The target is a calycin-like domain-containing protein from Bacteroidaceae.

Target sequence: MKKRLFYLFALICSMGLFTACSDDETETKEEMTLEQVITTELAGTYDGTLGIIVNGQSLGSMEQSIILSKSSSADNSLKLELKNFEFILPTPFDITVDPCAVTESNGTYTFAGSQEVAVGMLGNLPVKVSGTIKGDNITIDITVDATALLGQTVNVSFEGTQTK

Starting minibinder: SHEERIRLLRKLQPLKIARLPELKEERRIVKEEFGENSKEFKEIDFKLRRHIIGFEIFLKFFAIVLSQN

Structure prediction before any mutation:
Amino acid sequence: MKKRLFYLFALICSMGLFTACSDDETETKEEMTLEQVITTELAGTYDGTLGIIVNGQSLGSMEQSIILSKSSSADNSLKLELKNFEFILPTPFDITVDPCAVTESNGTYTFAGSQEVAVGMLGNLPVKVSGTIKGDNITIDITVDATALLGQTVNVSFEGTQTK
Amino acid sequence: SHEERIRLLRKLQPLKIARLPELKEERRIVKEEFGENSKEFKEIDFKLRRHIIGFEIFLKFFAIVLSQN
Repeated sequence: MKKRLFYLFALICSMGLFTACSDDETETKEEMTLEQVITTELAGTYDGTLGIIVNGQSLGSMEQSIILSKSSSADNSLKLELKNFEFILPTPFDITVDPCAVTESNGTYTFAGSQEVAVGMLGNLPVKVSGTIKGDNITIDITVDATALLGQTVNVSFEGTQTK
Repeated sequence: SHEERIRLLRKLQPLKIARLPELKEERRIVKEEFGENSKEFKEIDFKLRRHIIGFEIFLKFFAIVLSQN
């Protein structure tokens, strides 16, 4: 028996096993762990619109991408990356918030986290993130506490969709 | 303090202004080397457009800081 014929037989048996287990795997999909959902469904690149609000006033909006990945520092958590954020510094800078703890309710996933973020010559600013994912859609609220340095809280909103 | 906040933003403003001609020159060079339809040109053009928006946001933010005592 050639190896290629053996591989075809093994593939047919595996397809048969998959067919026999398809009903169970369908039910098993409904029982995915939160870690599995994070790594297979929530992680990815989201493209959308970022808005900046201070004192309830919109200062403007721009196209932005946000990257979510599995946190390596905590269970059931995401790492959020806002790359090349354009604001008051002369050049854009990155914002990373890790970990962002994830919870689920009725097919909607929420995450929240906080971190001190280095903002160049402005020093470290407290940043809080909360977000909601349903299907491919995401909304994120970011609060940058610049009260000590600039007398302001900066609210950053993001609405986007996952790039497939 | 209020005076320190204004001093900081006054230091940042000329740096943001100076960035504009740098990005325009980079875009011009990239267009000549790679062409207007290249990925490279689209990337620098996007970066320049984001900087312009960011500078407009900066000016509005600065006005808010100035309006506080």

Every structure and binding outcome here comes from prediction, not from experiment.

## Variant 1

Q: What does Phe61Gln+Val65Leu do in the binder's second helix?

A: It brings a large predicted loss. Phe61 nestles among target Val54, Leu59, Phe87, Ile88, Leu150 and Gln152, while Val65 only grazes the last two. The variant cannot be placed reliably. Putting polar glutamine into this greasy patch is a plausible cause, though the replacements are not separated.

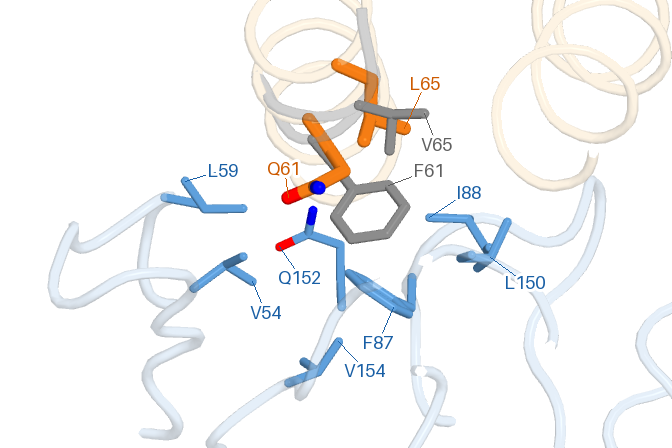
Phe61Gln+Val65Leu overlaid on the earlier pose near target Leu59, Phe87 and Leu150, with old side chains gray, new ones orange and target residues blue. Here and below, any dashes link polar atoms that lie close in one sampled model; the text counts only contacts that most of the models share.

## Variant 2

Q: How does Leu15Lys, in the binder's first helix, fare?

A: It is computed to be strongly unfavorable. Leu15 rests against target Pro90, and with lysine no dependable binding arrangement emerges. Proline's nonpolar ring probably suits a hydrocarbon neighbor better than a charged one.

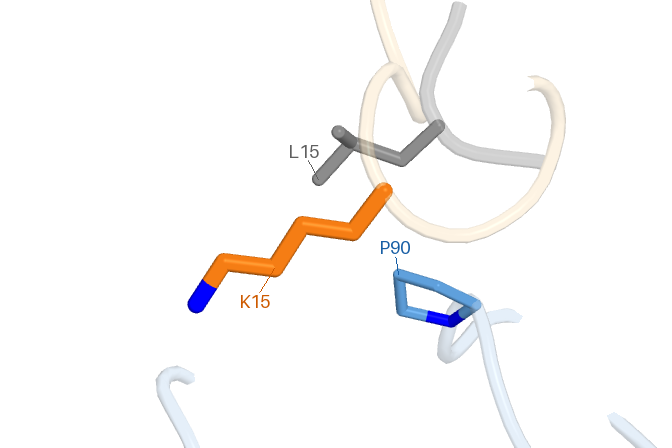
Leu15Lys overlaid on the earlier pose beside target Pro90.

## Variant 3

Q: What follows from Leu9Gln in the first helix?

A: It is expected to reduce affinity sharply. Leu9 only brushes target Ile88 and Leu150, yet the glutamine variant has no trustworthy pose. Such light contacts hardly explain this; leucine may also support the binder's own fold.

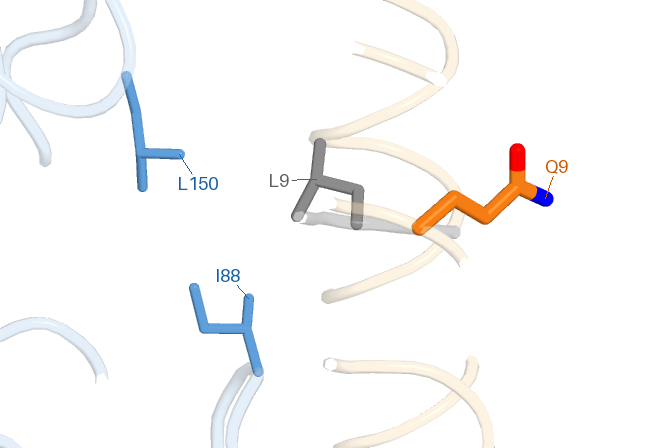
Leu9Gln overlaid on the earlier pose near target Ile88 and Leu150.

## Variant 4

Q: What happens with Ile53Val in the second helix?

A: Predicted affinity is about the same. Ile53 leans on target Met62, whereas the smaller valine meets Val54, Leu59 and Phe87 in a different binding pose. A similar outcome can thus hide a changed interface. The starting sequence remains the working design.

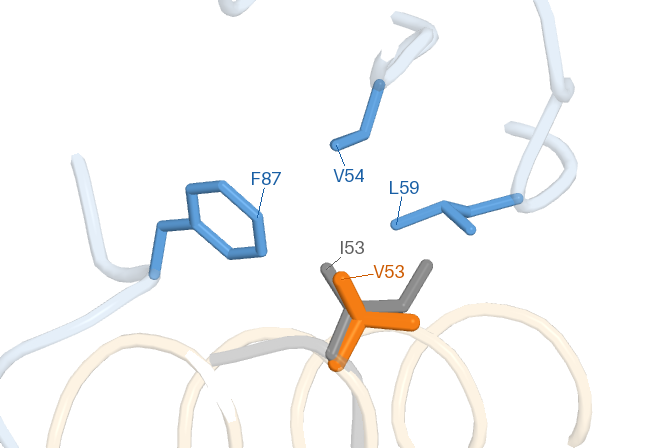
Ile53Val near target Val54, Leu59 and Phe87, with the old binder overlaid on the new pose.

## Variant 5

Q: What is the effect of Leu8Ile in the first helix?

A: It is computed to be neutral and is not kept. Leu8 contacts target Leu122 and Leu149; isoleucine contacts Leu149 and Leu150, and binder Leu9 also settles against Leu150. One set of hydrophobic contacts apparently substitutes for another.

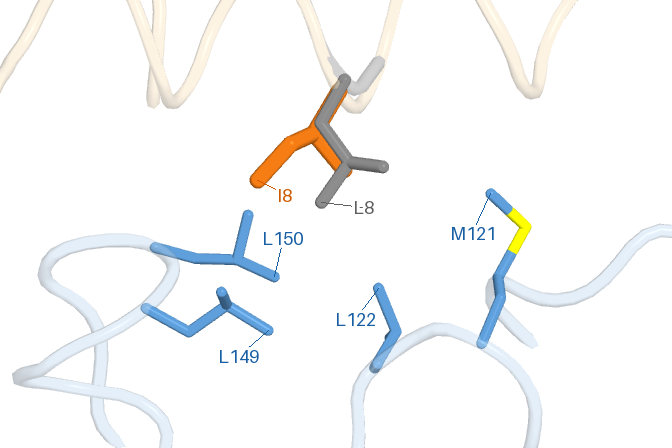
Leu8Ile among target Leu122, Leu149 and Leu150.

## Variant 6

Q: How does the binder respond to Phe61Ser?

A: The result is a predicted loss. Where the aromatic ring fills a largely hydrophobic patch, serine just skims target Leu59, Phe87 and Ile88. This lone replacement suggests that the site needs nonpolar bulk.

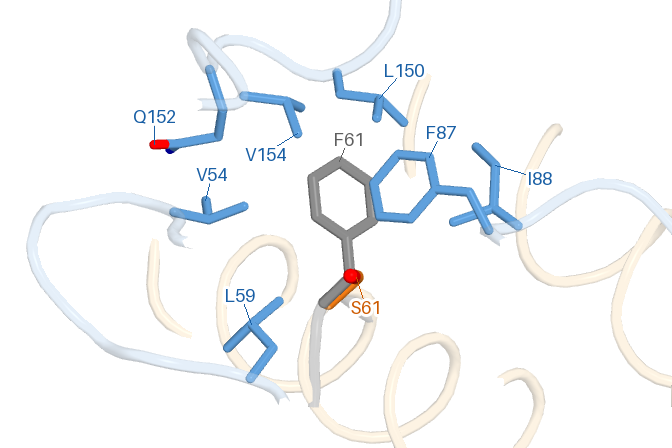
Phe61Ser facing target Val54, Leu59, Phe87 and Ile88.

## Variant 7

Q: What comes of Lys16Glu+Arg19Met in the first helix?

A: The pair is expected to reduce affinity greatly. Lys16 forms a salt bridge with target Glu86, hydrogen-bonds to the Phe87 and Leu89 backbone, and lies against Ile88 and Leu89. Arg19 lightly meets target Pro90 and Thr91. The variant's placement is uncertain. Glutamate may repel Glu86, but removing Arg19 could also contribute.

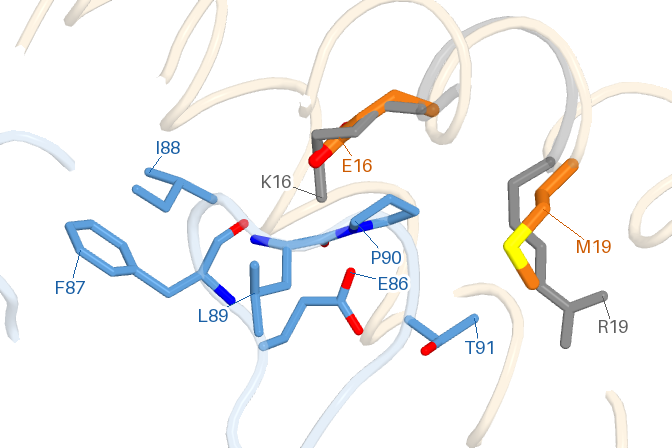
Lys16Glu+Arg19Met overlaid on the earlier pose along target Glu86 to Thr91.

## Variant 8

Q: What does Ile57Phe change in the second helix?

A: Computed binding barely moves, so it is set aside. Phenylalanine keeps isoleucine's contacts with target Ile52, Leu59, Gly60 and Phe87 and adds Ser61 and Met62. Among other shifts, binder Arg50 loses target Met62 and binder Phe61 loses target Leu59, perhaps cancelling the benefit of extra bulk.

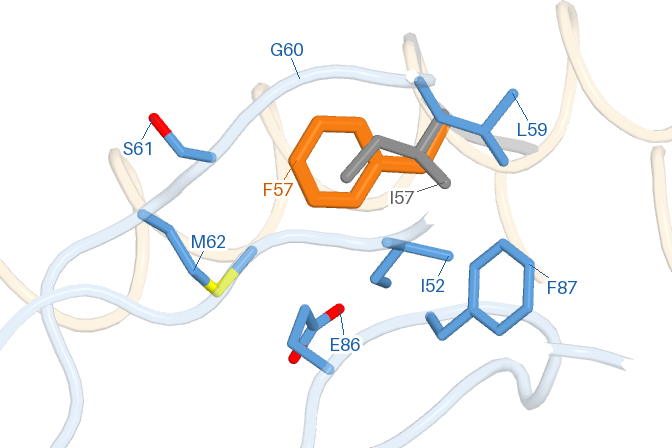
Ile57Phe near target Ile52, Leu59, Met62 and Phe87.

## Variant 9

Q: What is the outcome of Phe61Asp?

A: A large loss is predicted. The ring's hydrophobic contacts give way to a complex that cannot be modelled with confidence. Aspartate fares worse than serine, probably because burying a charge among target Val54, Leu59 and Phe87 adds to the cost of losing the ring.

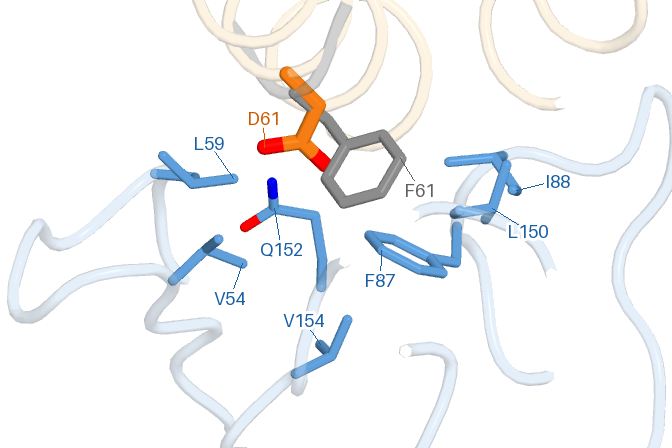
Phe61Asp overlaid on the earlier pose near target Val54, Leu59 and Phe87.

## Variant 10

Q: How does Lys16Arg compare with the working design?

A: It is computed to be unfavorable. Arginine preserves the salt bridge to target Glu86 and both backbone hydrogen bonds, but lies against Pro90 instead of Ile88 and Leu89. Binder Leu12 loses its own hold on Pro90, so the larger headgroup may disturb neighboring packing.

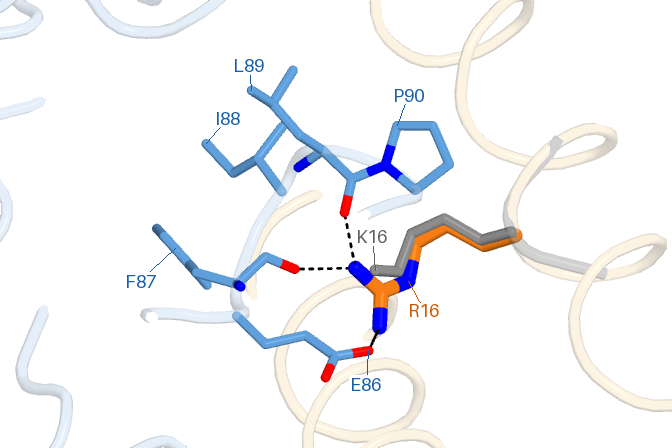
Lys16Arg beside target Glu86, Phe87, Leu89 and Pro90.

## Variant 11

Q: And what about Lys16Ile?

A: Affinity is expected to stay roughly level, and lysine is retained. Isoleucine gives up lysine's salt bridge and hydrogen bonds for nonpolar contact with target Leu89 and Pro90; binder His51 also loses its hydrogen bond to target Glu86. Fit against this loop seems to matter more than positive charge.

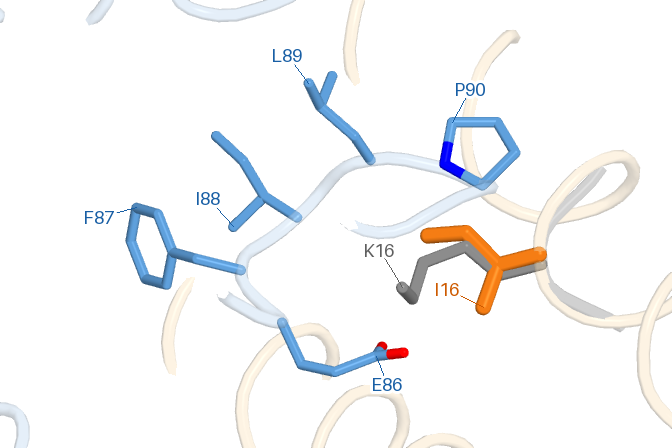
Lys16Ile beside target Glu86, Leu89 and Pro90.

## Variant 12

Q: What does Leu12Ile+Phe46Tyr, one replacement in each helix, do?

A: It gives a predicted gain and becomes the working design. Ile12 keeps leucine's contacts with target Pro90 and Met121, while Tyr46 touches target Glu63 more lightly than phenylalanine does. Binder Leu9, Lys16 and Phe61 gain contact with target Leu150, Pro90 and Val154, respectively. Lys16 loses its Glu86 salt bridge and Leu89 packing, and binder Arg50 leaves target Met62. Better hydrophobic seating may be responsible, but neither replacement can be credited alone.

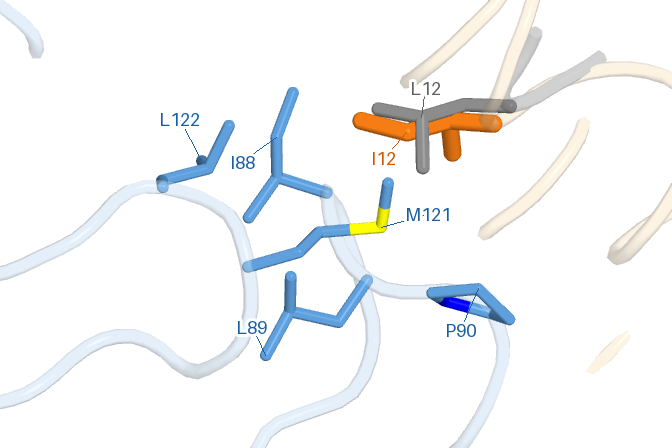
Leu12Ile near target Pro90 and Met121.

## Variant 13

Q: How does Lys60Phe+Phe61Asn fare in the second helix?

A: The combination is computed to be highly unfavorable. Lys60 lies along target Leu59 and hydrogen-bonds to its backbone, which phenylalanine's side chain cannot do. Asparagine removes the ring at 61, and no convincing pose remains. This fits the other polar replacements there, although Phe60 may share the blame.

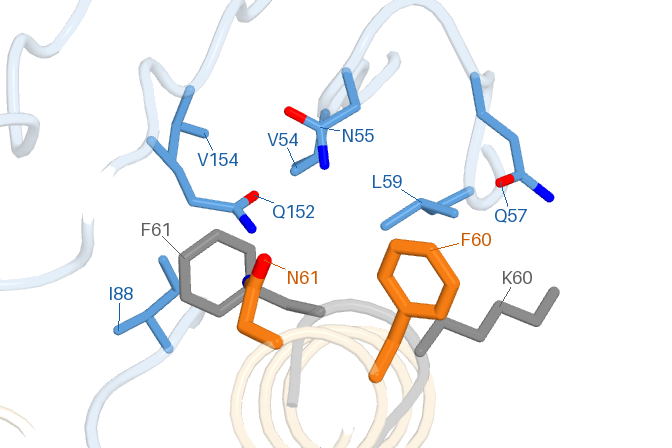
Lys60Phe+Phe61Asn near target Val54, Leu59 and Ile88.

## Variant 14

Q: What results from Pro14Ala in the first helix?

A: It is expected to enhance affinity and joins the working design. Neither residue makes lasting contact with the target. Alanine restores a backbone NH and may regularize the helix, an indirect effect. Binder Arg5 gains packing and a backbone hydrogen bond with target Leu149, while binder Arg50 forms a salt bridge to target Glu86 and binder His51 loses its hydrogen bond there.

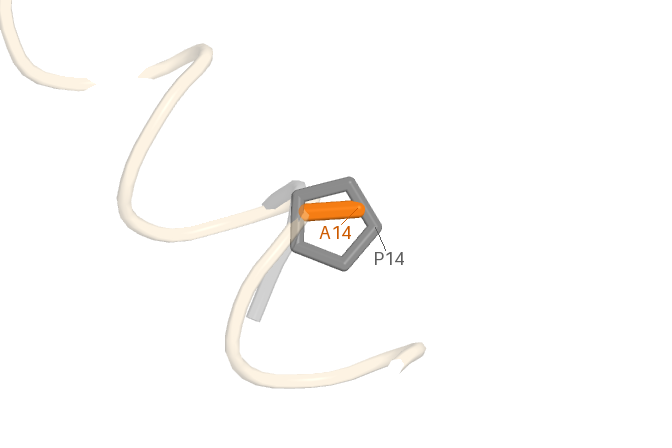
Pro14Ala, with no target residue near enough to draw.

## Variant 15

Q: What is the effect of Lys11Arg+Lys60Arg, one in each helix?

A: Little change is predicted, and the pair is dropped. Arg11 still rests on target Met121, and Arg60 keeps the packing and backbone hydrogen bond with target Leu59. Either long, basic side chain appears adequate, even though binder Arg50 loses its salt bridge to target Glu86.

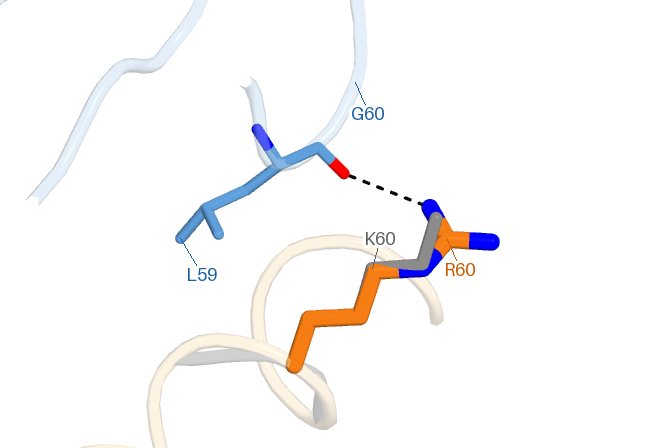
Lys60Arg beside target Leu59 and Gly60.

## Variant 16

Q: What happens with Lys11Val+Arg50Tyr, again spanning both helices?

A: Together they produce a predicted loss. Valine scarcely reaches target Met121, which lysine covers. Tyr50 keeps a hydrogen bond to target Gln64 and lies against Met62 and Glu86, but lacks arginine's bonds to the Glu63 and Asn84 backbone and its Glu86 salt bridge. Binder His51 regains Glu86, apparently without compensating. Either replacement could be responsible.

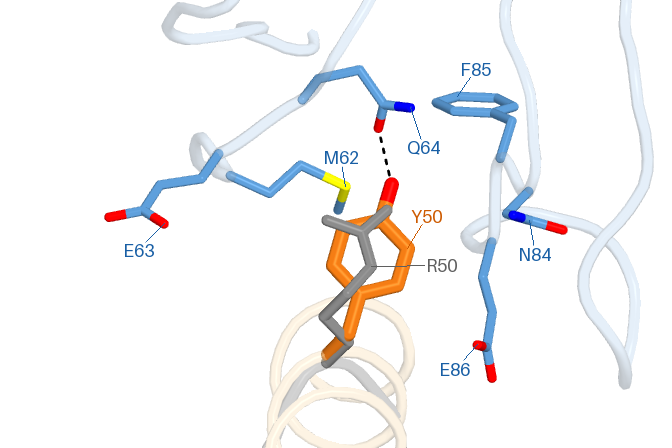
Arg50Tyr among target Met62, Glu63, Gln64, Asn84 and Glu86.

## Variant 17

Q: How does the binder respond to Ala18Ile+Leu20Gly in the first helix?

A: The pair is computed to be neutral and is not adopted. Neither position consistently meets the target, before or after. Binder Ile12 gains target Leu89 and binder Gln68 bonds to the target Gly151 backbone, while the Arg50 salt bridge lapses; these shifts may balance out.

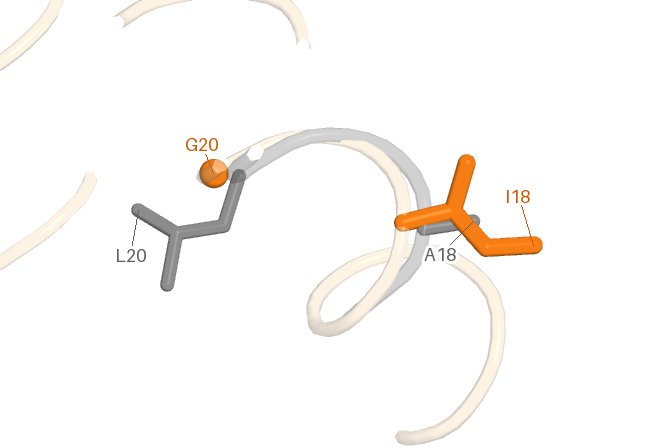
Ala18Ile+Leu20Gly, with no target residue near enough to draw.

## Variant 18

Q: What follows from Lys60Arg+Ala63Glu in the second helix?

A: Expected affinity is essentially unchanged, so the working design stands. Arg60 reproduces lysine's contacts with target Leu59, and binder position 63 stays clear of the target. The salt bridge from binder Arg50 to target Glu86 again disappears at little cost, suggesting it is dispensable.

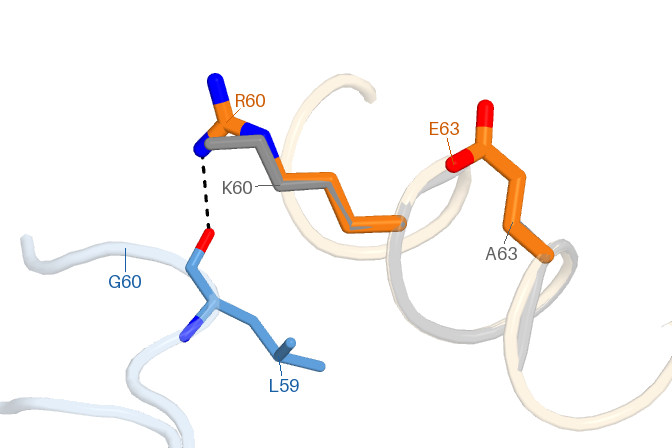
Lys60Arg+Ala63Glu near target Leu59 and Gly60.

## What the predictions favor

The best design carries Leu12Ile+Pro14Ala+Phe46Tyr, has a confidently modelled interface and is predicted to bind better than the start.

Final minibinder: SHEERIRLLRKIQALKIARLPELKEERRIVKEEFGENSKEFKEIDYKLRRHIIGFEIFLKFFAIVLSQN

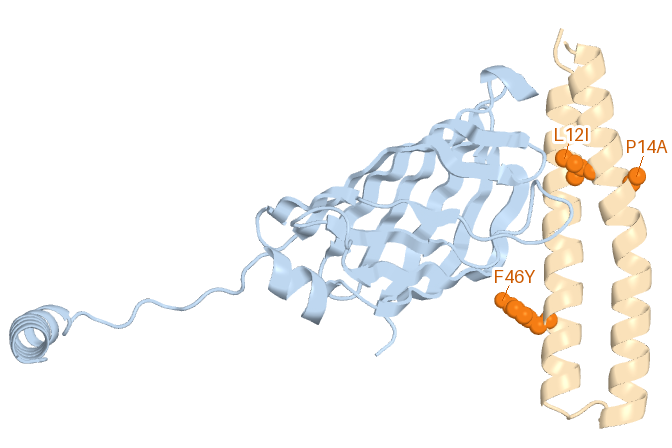
The final complex, with the target pale blue, the binder pale orange and side chains that differ from the start as orange spheres.

The predictions favor a hydrophobic center built from both binder helices. In the second, Phe61 fills the patch around target Val54, Leu59, Phe87 and Ile88, supported by nonpolar residues at 53, 57, 58 and 64. In the first, aliphatic residues at 8 and 9 cover target Leu122, Leu149 and Leu150, while those at 12 and 15 cover Pro90. Alanine is preferred to proline at binder position 14.

Around this center, long basic side chains suit binder positions 5, 50 and 60, where they hydrogen-bond to the target backbone, and 11, which reaches target Met121. Position 16 accepts lysine or isoleucine better than arginine, and individual salt bridges to target Glu86 appear optional. The predictions argue against small polar or charged residues at binder position 61, glutamine at 9, lysine at 15 and, less certainly, glutamate at 16.